# Designing a minibinder for a Pseudobutyrivibrio flavin reductase-like protein

The target is a flavin reductase-like domain-containing protein from Pseudobutyrivibrio.

Target sequence: MHTFQPYPIDMLEWNPIQKVADEGIAIVAEADGVVNAMSSHNGGVGHMWGKNVVYGFLRNTRYTKELLDRSEYFSACFFDMNDKNNVQLMKVLDQLSGRNEDKLKLCHVNIEHALNAPYIDEANFIILCRKIAAVPMTENTILDEKILTENYTAKHLDDFHTMYIGEILDIRAR

Starting binder sequence: MTEEDKKVVAEFKEKERIYLADPNNSAERTQELIALAFEALARENGESELEEGSEISLAELIKQLQ

Predicted structure:
């Protein structure tokens, strides 16, 4: 049996920068009875407004962003990347769209809820969040010209990210 | 392409044929097709041609290998 247990933040044993950079982060959102998720190698954790927070980044064209914009709760999920099924899942979450087909169903994953946030049950580490801010990036907010050119001009033309700040309600691991 | 690469691409083509012929594919069959599609694409091109964050459909993924 694989039951998620509370994970005290002071027990964190992995480097959040490397975890996001090397393994990736999945953002799971739900609106109007529809759940979708996307993954990327953009994200972070921090502290702001006296709260522990997740910083999530979604390109404006992501279907998951449309759901997240209409929802109050979301999760950040991480997976054991030694499992080939999870490697495939993260690739599907990154590269396939949930807009016209249920990509979570294609991956045969189970959606569960805790503290009003949707999450993928097959994750091994989840952060349950309440969305408290959304900060759109624009051409004028990307100060480094090389970053702007490489990420928003040649490819993904004008497809900027929005930074979502989520208050951490609980962290659970299994 | 090596003989192993040709085998993976051939296996993908057979699984694709079965998948497209059946309107009621199981989750396991679908997951296997997706895995083979990504693997065949990488072997055919040396690496995946798909951009990070591409947001394509399963049908579009299959079409990459046509």
């Amino acid at each position: 049996m694989h039951t998620f247990q509370p994970y005290p933040i002071d027990m964190l044993e992995w480097n959040p920068i490397q975890k996001v950079a090397d393994e990736g982060i999945a953002i799971v959102a739900e609106a109007d009875g529809v759940v979708n998720a996307m993954s990327s190698h953009n994200g972070g954790v921090g502290h702001m407004w006296g709260k522990n927070v997740v910083y999530g980044f979604l390109r404006n064209t992501r279907y998951t962003k449309e759901l997240l914009d209409r929802s109050e709760y979301f999760s950040a999920c991480f997976f054991d990347m030694n499992d080939k099924n999870n490697v495939q899942l993260m690739k599907v979450l990154d590269q396939l769209s949930g807009r016209n087909e249920d990509k979570l169903k294609l991956c045969h994953v189970n959606i569960e809820h805790a503290l009003n946030a949707p999450y993928i049950d097959e994750a091994n580490f989840i952060i349950l969040c309440r969305k408290i801010a959304a900060v759109p990036m624009t051409e004028n907010t990307i100060l480094d010209e090389k970053i702007l050119t490489e990420n928003y001009t040649a490819k993904h033309l004008d497809d900027f990210h929005t930074m979502y700040i989520g208050e951490i309600l609980d962290i659970r691991a299994r | 392409m090596t003989e192993e690469d040709k085998k993976v691409v051939a296996e993908f083509k057979e699984k694709e044929r079965i998948y497209l012929a059946d309107p009621n594919n199981s989750a396991e069959r679908t997951q296997e097709l997706i895995a083979l599609a990504f693997e065949a694409l990488a072997r055919e091109n040396g690496e995946s041609e798909l951009e990070e964050g591409s947001e394509i459909s399963l049908a579009e993924l299959i079409k990459q290998l046509q």

Every structure and every effect on binding described here is a computed prediction, not a measurement.

## The binder's second and third helices

Does Gln31→Arg make a better binder than the starting design, our first parent? In helix 2, Gln31 packs against the target's Cys107 and His108 and hydrogen-bonds with Gln88 and the Cys107 backbone. No, it is predicted to bind worse. The variant cannot be placed reliably, so the cause is unclear, and the start remains the parent.

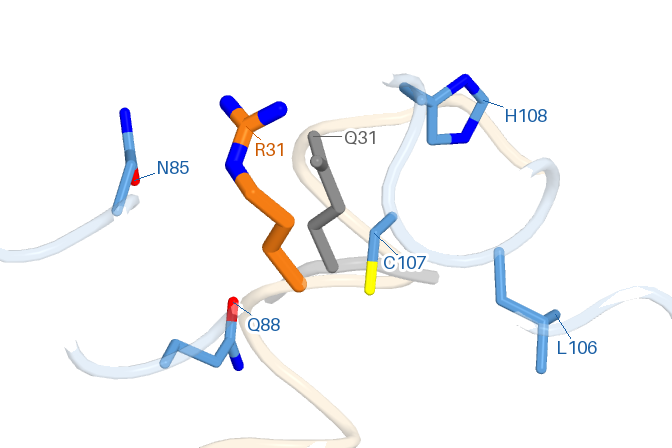
Gln31→Arg near target Asn85, Gln88, Cys107 and His108, with the old side chain gray, the new one orange and target residues blue. The close-ups each come from a single predicted structure, whose polar contacts are dashed; some don't hold up in repeat predictions, and the text doesn't count them.

Does Leu58→Tyr improve recognition? Leu58, in helix 3, hydrogen-bonds through its backbone to target Glu101. Predicted recognition worsens, and no clear binding mode emerges. An aromatic ring may be too bulky here.

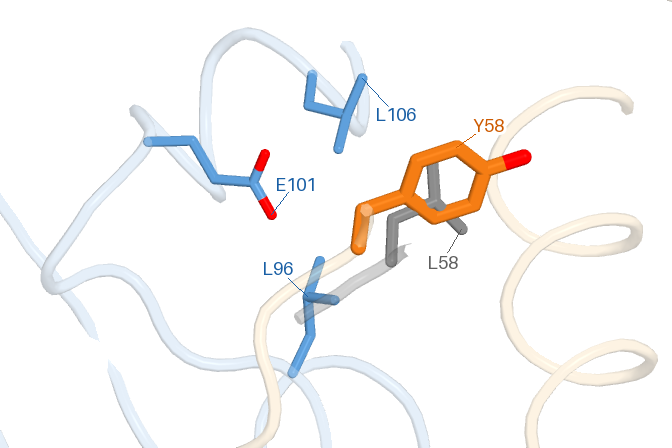
Leu58→Tyr beside target Leu96, Glu101 and Leu106.

How does Leu58→Ala/Leu61→His compare with the parent? It changes that same leucine and a neighbor that rests on target Leu96. It is expected to underperform badly, with an uncertain placement. Losing two leucines plausibly strips away nonpolar surface, though their shares cannot be separated.

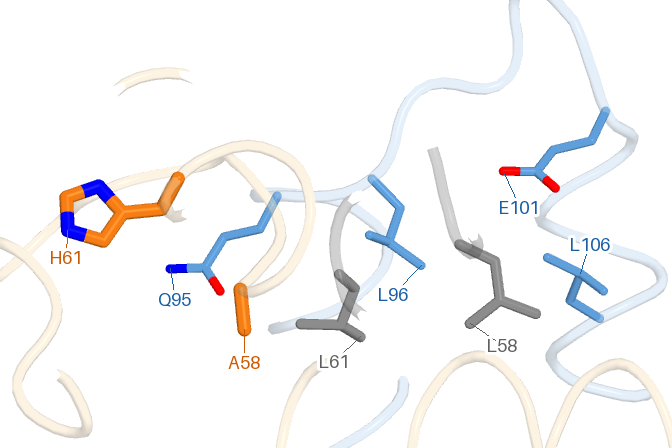
Leu58→Ala/Leu61→His laid onto the parent's pose, with target Gln95, Leu96, Glu101 and Leu106.

Is Ile34→Tyr affinity-enhancing, reducing or neutral? Ile34, in helix 2, packs against target Gln88. The prediction is strongly affinity-reducing. There is no dependable pose to inspect, but tyrosine's long, polar-tipped ring may not fit where compact isoleucine does.

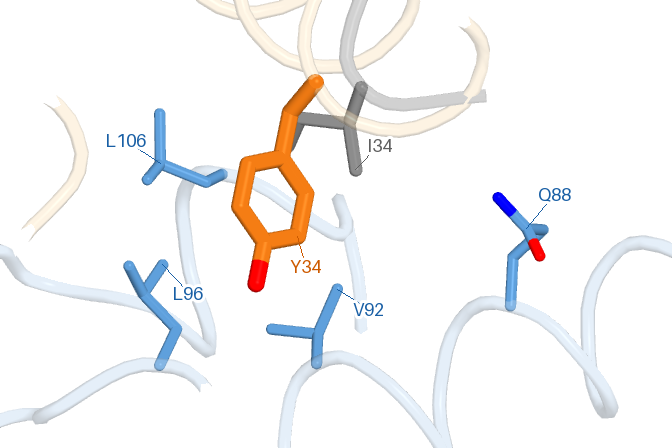
Ile34→Tyr among target Gln88, Val92, Leu96 and Leu106.

Is Phe38→Val a better binder than the parent? One turn along, Phe38 lies against target Lys91. No, it is predicted to bind worse, and its position on the target is unresolved. Valine may be too short to reach across.

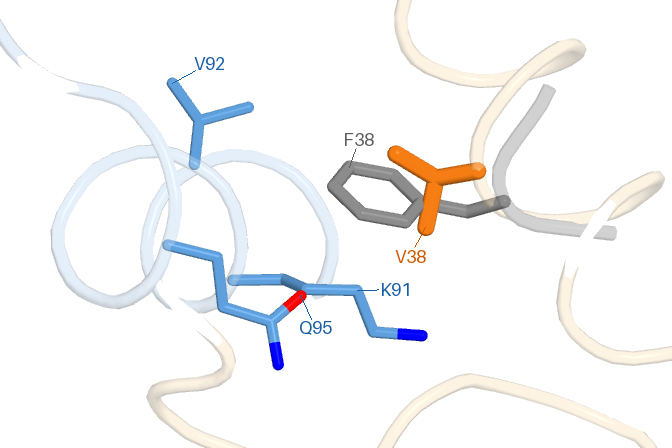
Phe38→Val laid onto the parent's pose, with target Lys91, Val92 and Gln95.

## The loop leading into helix 3

Does Ile56→Leu/Leu58→Lys improve recognition? Besides Leu58, this alters loop residue Ile56, which packs on target Leu96 and pairs backbone to backbone with Gln95 and Ser97. Computed recognition falls sharply, leaving no trustworthy pose. Either the change in branching or the new charge could be responsible.

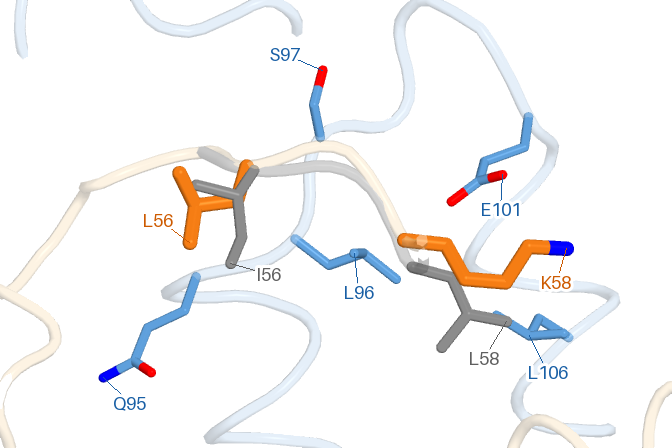
Ile56→Leu/Leu58→Lys near target Gln95, Leu96, Ser97, Glu101 and Leu106.

How does Glu55→Lys measure up? Glu55 forms a salt bridge with target Arg62 and hydrogen-bonds to Ser97 and the backbones of Tyr63 and Gln95. It probably falls far short of the parent. Although the variant's placement is uncertain, reversing the charge would be expected to turn attraction to Arg62 into repulsion.

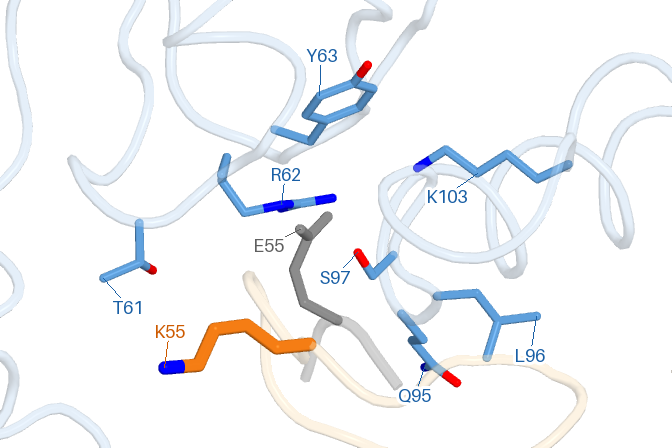
Glu55→Lys facing target Arg62, Tyr63, Gln95 and Ser97.

## Helix 2 and the loop's contact with target Gln95

Does Ala27→Ser/Gln31→Lys/Lys63→Ala raise affinity, lower it or leave it alone? Ala27 touches target His108, Gln31 sits against Cys107 and His108, and Lys63, in helix 3, has no lasting target contact. Predicted affinity drops. With three mutations and no settled pose, none can be singled out.

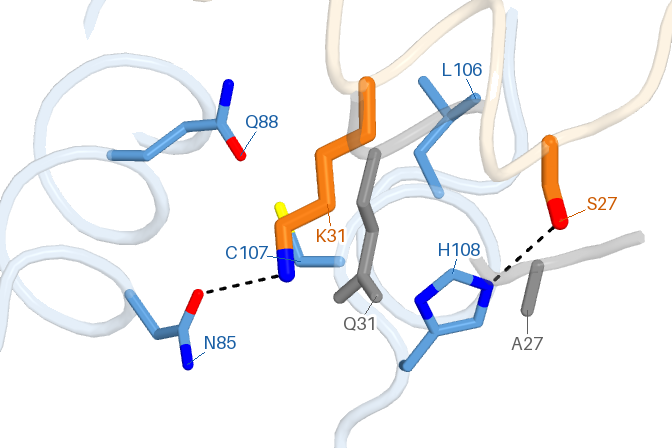
Ala27→Ser and Gln31→Lys near target Asn85, Gln88, Cys107 and His108.

Does Glu32→Gln/Phe38→Leu make a better binder? Glu32 has no steady partner, while Phe38 leans on target Lys91. Yes, it is predicted to bind better and becomes the parent. Gln32 packs on target Gln88, and Leu38 touches Lys91, Val92 and Gln95. Nearby, binder Glu28 meets target Asn85, and Gln31 shifts from Gln88 and His108 toward Asn85 and Leu89. Leucine may fit the target's helix more snugly than a flat ring, though this trial cannot divide the credit.

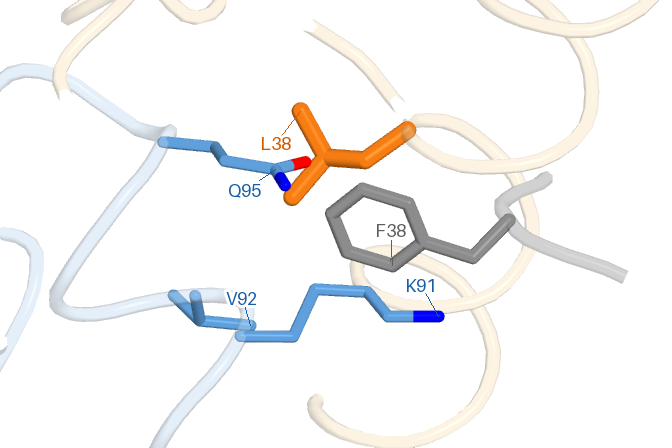
Phe38→Leu against target Lys91, Val92 and Gln95.

Does Leu50→Ile improve recognition? Leu50, in the loop, packs on target Gln95. No, predicted recognition worsens. Ile50 keeps that contact and adds a backbone hydrogen bond to it, but binder Leu38 loses target Lys91 and Val92. Branching closer to the backbone may disturb the neighboring packing.

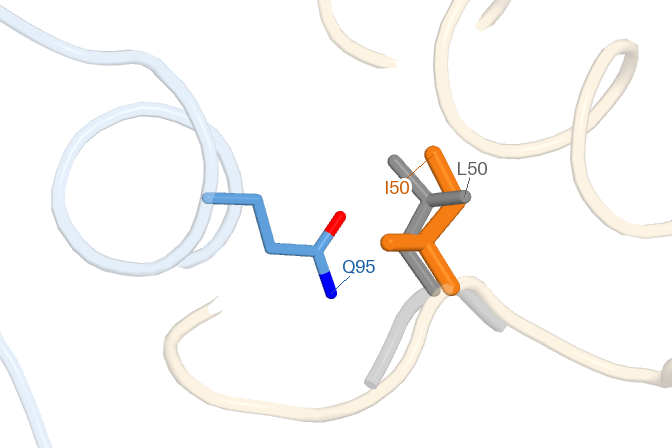
Leu50→Ile beside target Gln95.

How does Glu28→Lys/Gln32→Glu compare with the parent? These helix 2 residues rest on target Asn85 and Gln88, respectively. It is expected to do far worse, and no convincing pose appears. A positive charge at 28 may be unwelcome near target Lys84, but the mutations are not tested separately here.

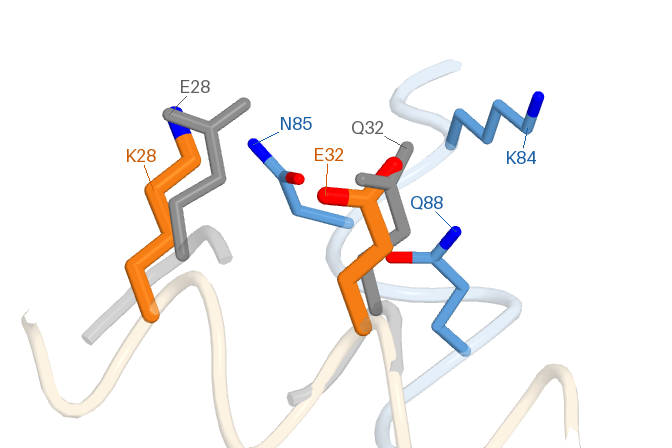
Glu28→Lys/Gln32→Glu near target Lys84, Asn85 and Gln88.

Is Gln31→Arg enhancing, reducing or neutral in the current parent? Gln31 now hydrogen-bonds to the backbone of target Asn85 and packs on Leu89 and Cys107. It is predicted to be strongly affinity-enhancing and is carried forward. Arg31 keeps the packing, hydrogen-bonds to Asn85 and the backbones of Cys107 and His108, and forms a salt bridge with target Glu122. Arginine's reach and multiple hydrogen-bond donors suit this site. Since the same mutation hurt in the first trial, the changes at 32 and 38 probably seat the helix so that it can use them.

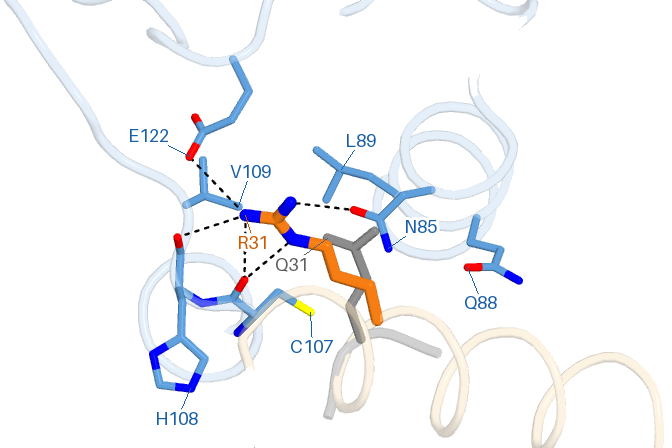
Gln31→Arg among target Asn85, Leu89, Cys107, His108 and Glu122.

Is Ala27→Gly a better binder than this parent? Ala27's methyl group packs on target His108. No, it is predicted to bind worse. Gly27 only grazes Cys107 and His108, and binder Leu38 and Leu58 lose target Val92 and Leu106, respectively. In this setting, other new contacts apparently do not repay the lost packing.

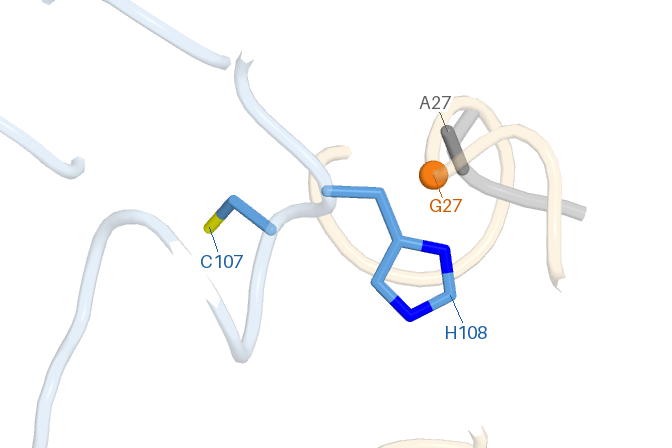
Ala27→Gly beside target Cys107 and His108.

## The loop's bend and the start of helix 2

Does Leu50→Asn/Glu51→Asn/Gly53→Tyr improve recognition? Leu50 packs on target Gln95, Glu51 lies against Lys155 and His156, and Gly53's backbone hydrogen-bonds to Asp94. Computed recognition is much worse. Neither asparagine holds a contact, Tyr53 settles on Gln95 instead of bonding to Asp94, and binder Glu55 loses its backbone pairing with Gln95. The loop seems to lose its fit, through any or all of these changes.

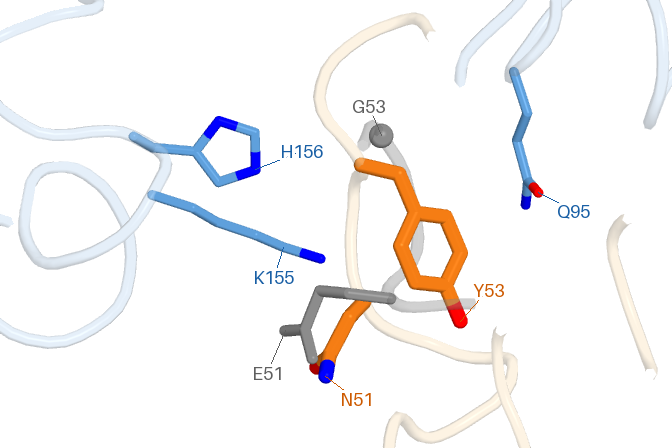
Glu51→Asn and Gly53→Tyr with target Gln95, Lys155 and His156, the parent laid onto the new pose.

How does Gln32→Glu fare alone? Gln32 packs on target Gln88. It probably matches the parent, which stays in place. Glu32 makes the same contact, so charge seems to matter little here. In hindsight, that points toward Leu38 in the earlier gain and Lys28 in the earlier loss, though the parent has since changed.

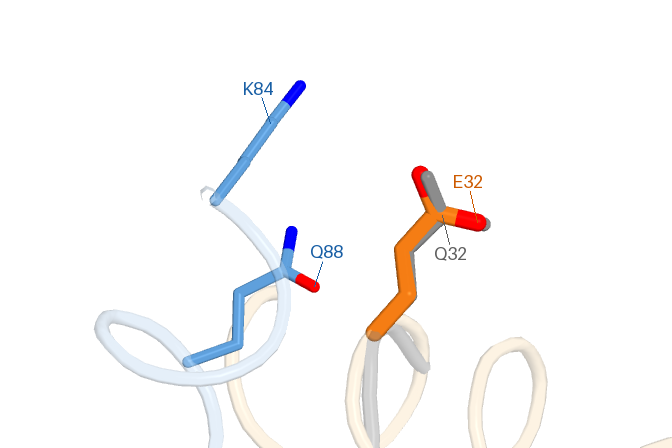
Gln32→Glu near target Lys84 and Gln88.

Is Ala27→Gly/Gln32→Glu/Ser54→Thr enhancing, reducing or neutral? Ala27 touches target His108, Gln32 touches Gln88, and loop residue Ser54 just brushes Asp94 and Gln95. It is predicted to enhance affinity and becomes the parent. Gly27's backbone hydrogen-bonds to His108, Glu32 stays on Gln88, and Thr54 remains at the fringe. Binder Thr30 gains target Leu106 and Cys107, and Ile34 gains Leu96, although Glu55 loses two hydrogen bonds. Helix 2 may nestle closer. Neither Gly27 nor Glu32 helped alone, so Thr54 or the combination seems responsible.

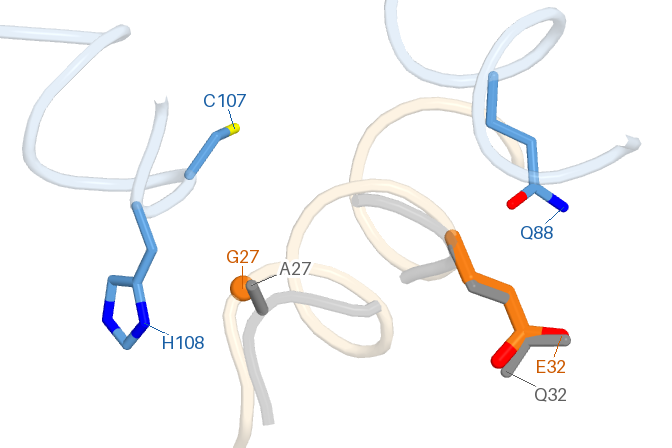
Ala27→Gly and Gln32→Glu with target Gln88, Cys107 and His108.

Does Glu28→Arg make a better binder? Glu28 packs on target Asn85 and hydrogen-bonds to it through the backbone. No, it is predicted to bind far worse. Arg28 keeps both contacts and even adds a salt bridge to target Asp83, so the contacts do not explain the loss. It does echo the Lys28 variant, suggesting that positive charge is unfavorable here.

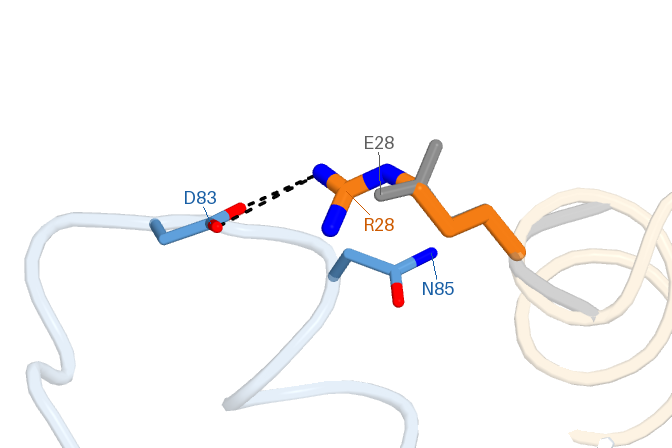
Glu28→Arg beside target Asp83 and Asn85.

## The complex as a whole

The best design comes from the Ala27→Gly/Gln32→Glu/Ser54→Thr trial. With position 32 back at glutamate, it differs from the start by Ala27→Gly/Gln31→Arg/Phe38→Leu/Ser54→Thr. It has a confidently modelled interface and is predicted to bind far better than the start.

Final binder sequence: MTEEDKKVVAEFKEKERIYLADPNNSGERTRELIALALEALARENGESELEEGTEISLAELIKQLQ

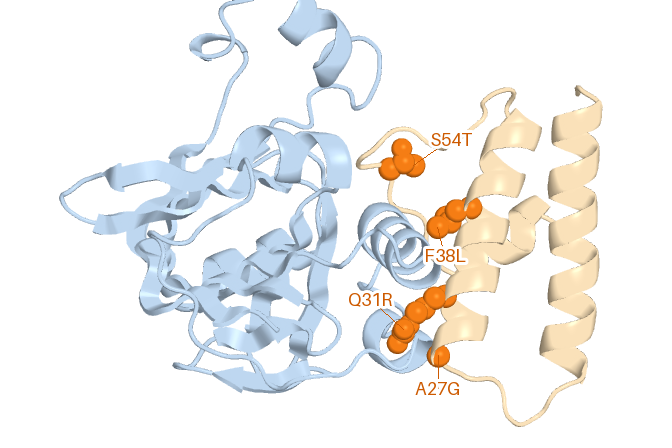
The final complex, with the target pale blue, the binder pale orange and side chains that differ from the start as orange spheres.

## What this target wants

On helix 2, the predictions favor arginine at 31, reaching target Glu122 and the Cys107–His108 backbone, but only with suitable neighbors. They favor medium-sized aliphatic side chains further along: Ile34 against target Val92, Leu96 and Leu106, and Leu38 against Lys91 and Gln95. Position 32 accepts glutamate or glutamine, while glycine at 27 is favored only alongside Glu32 and Thr54.

In the loop, they favor keeping Leu50 on target Gln95, Glu51 by Lys155, Gly53 by Asp94 and an acidic residue at 55 opposite Arg62. Ile56 supplies backbone pairing with target Gln95 and Ser97, and the leucines at 58 and 61 are best retained, though several of these positions were changed only in groups.

The predictions disfavor positive charge at 28 or 55, tyrosine at 34 or 58, valine at 38 and isoleucine at 50. An extra salt bridge is no guarantee of a predicted gain, and a mutation that fails in one parent can deserve another try once its neighbors change.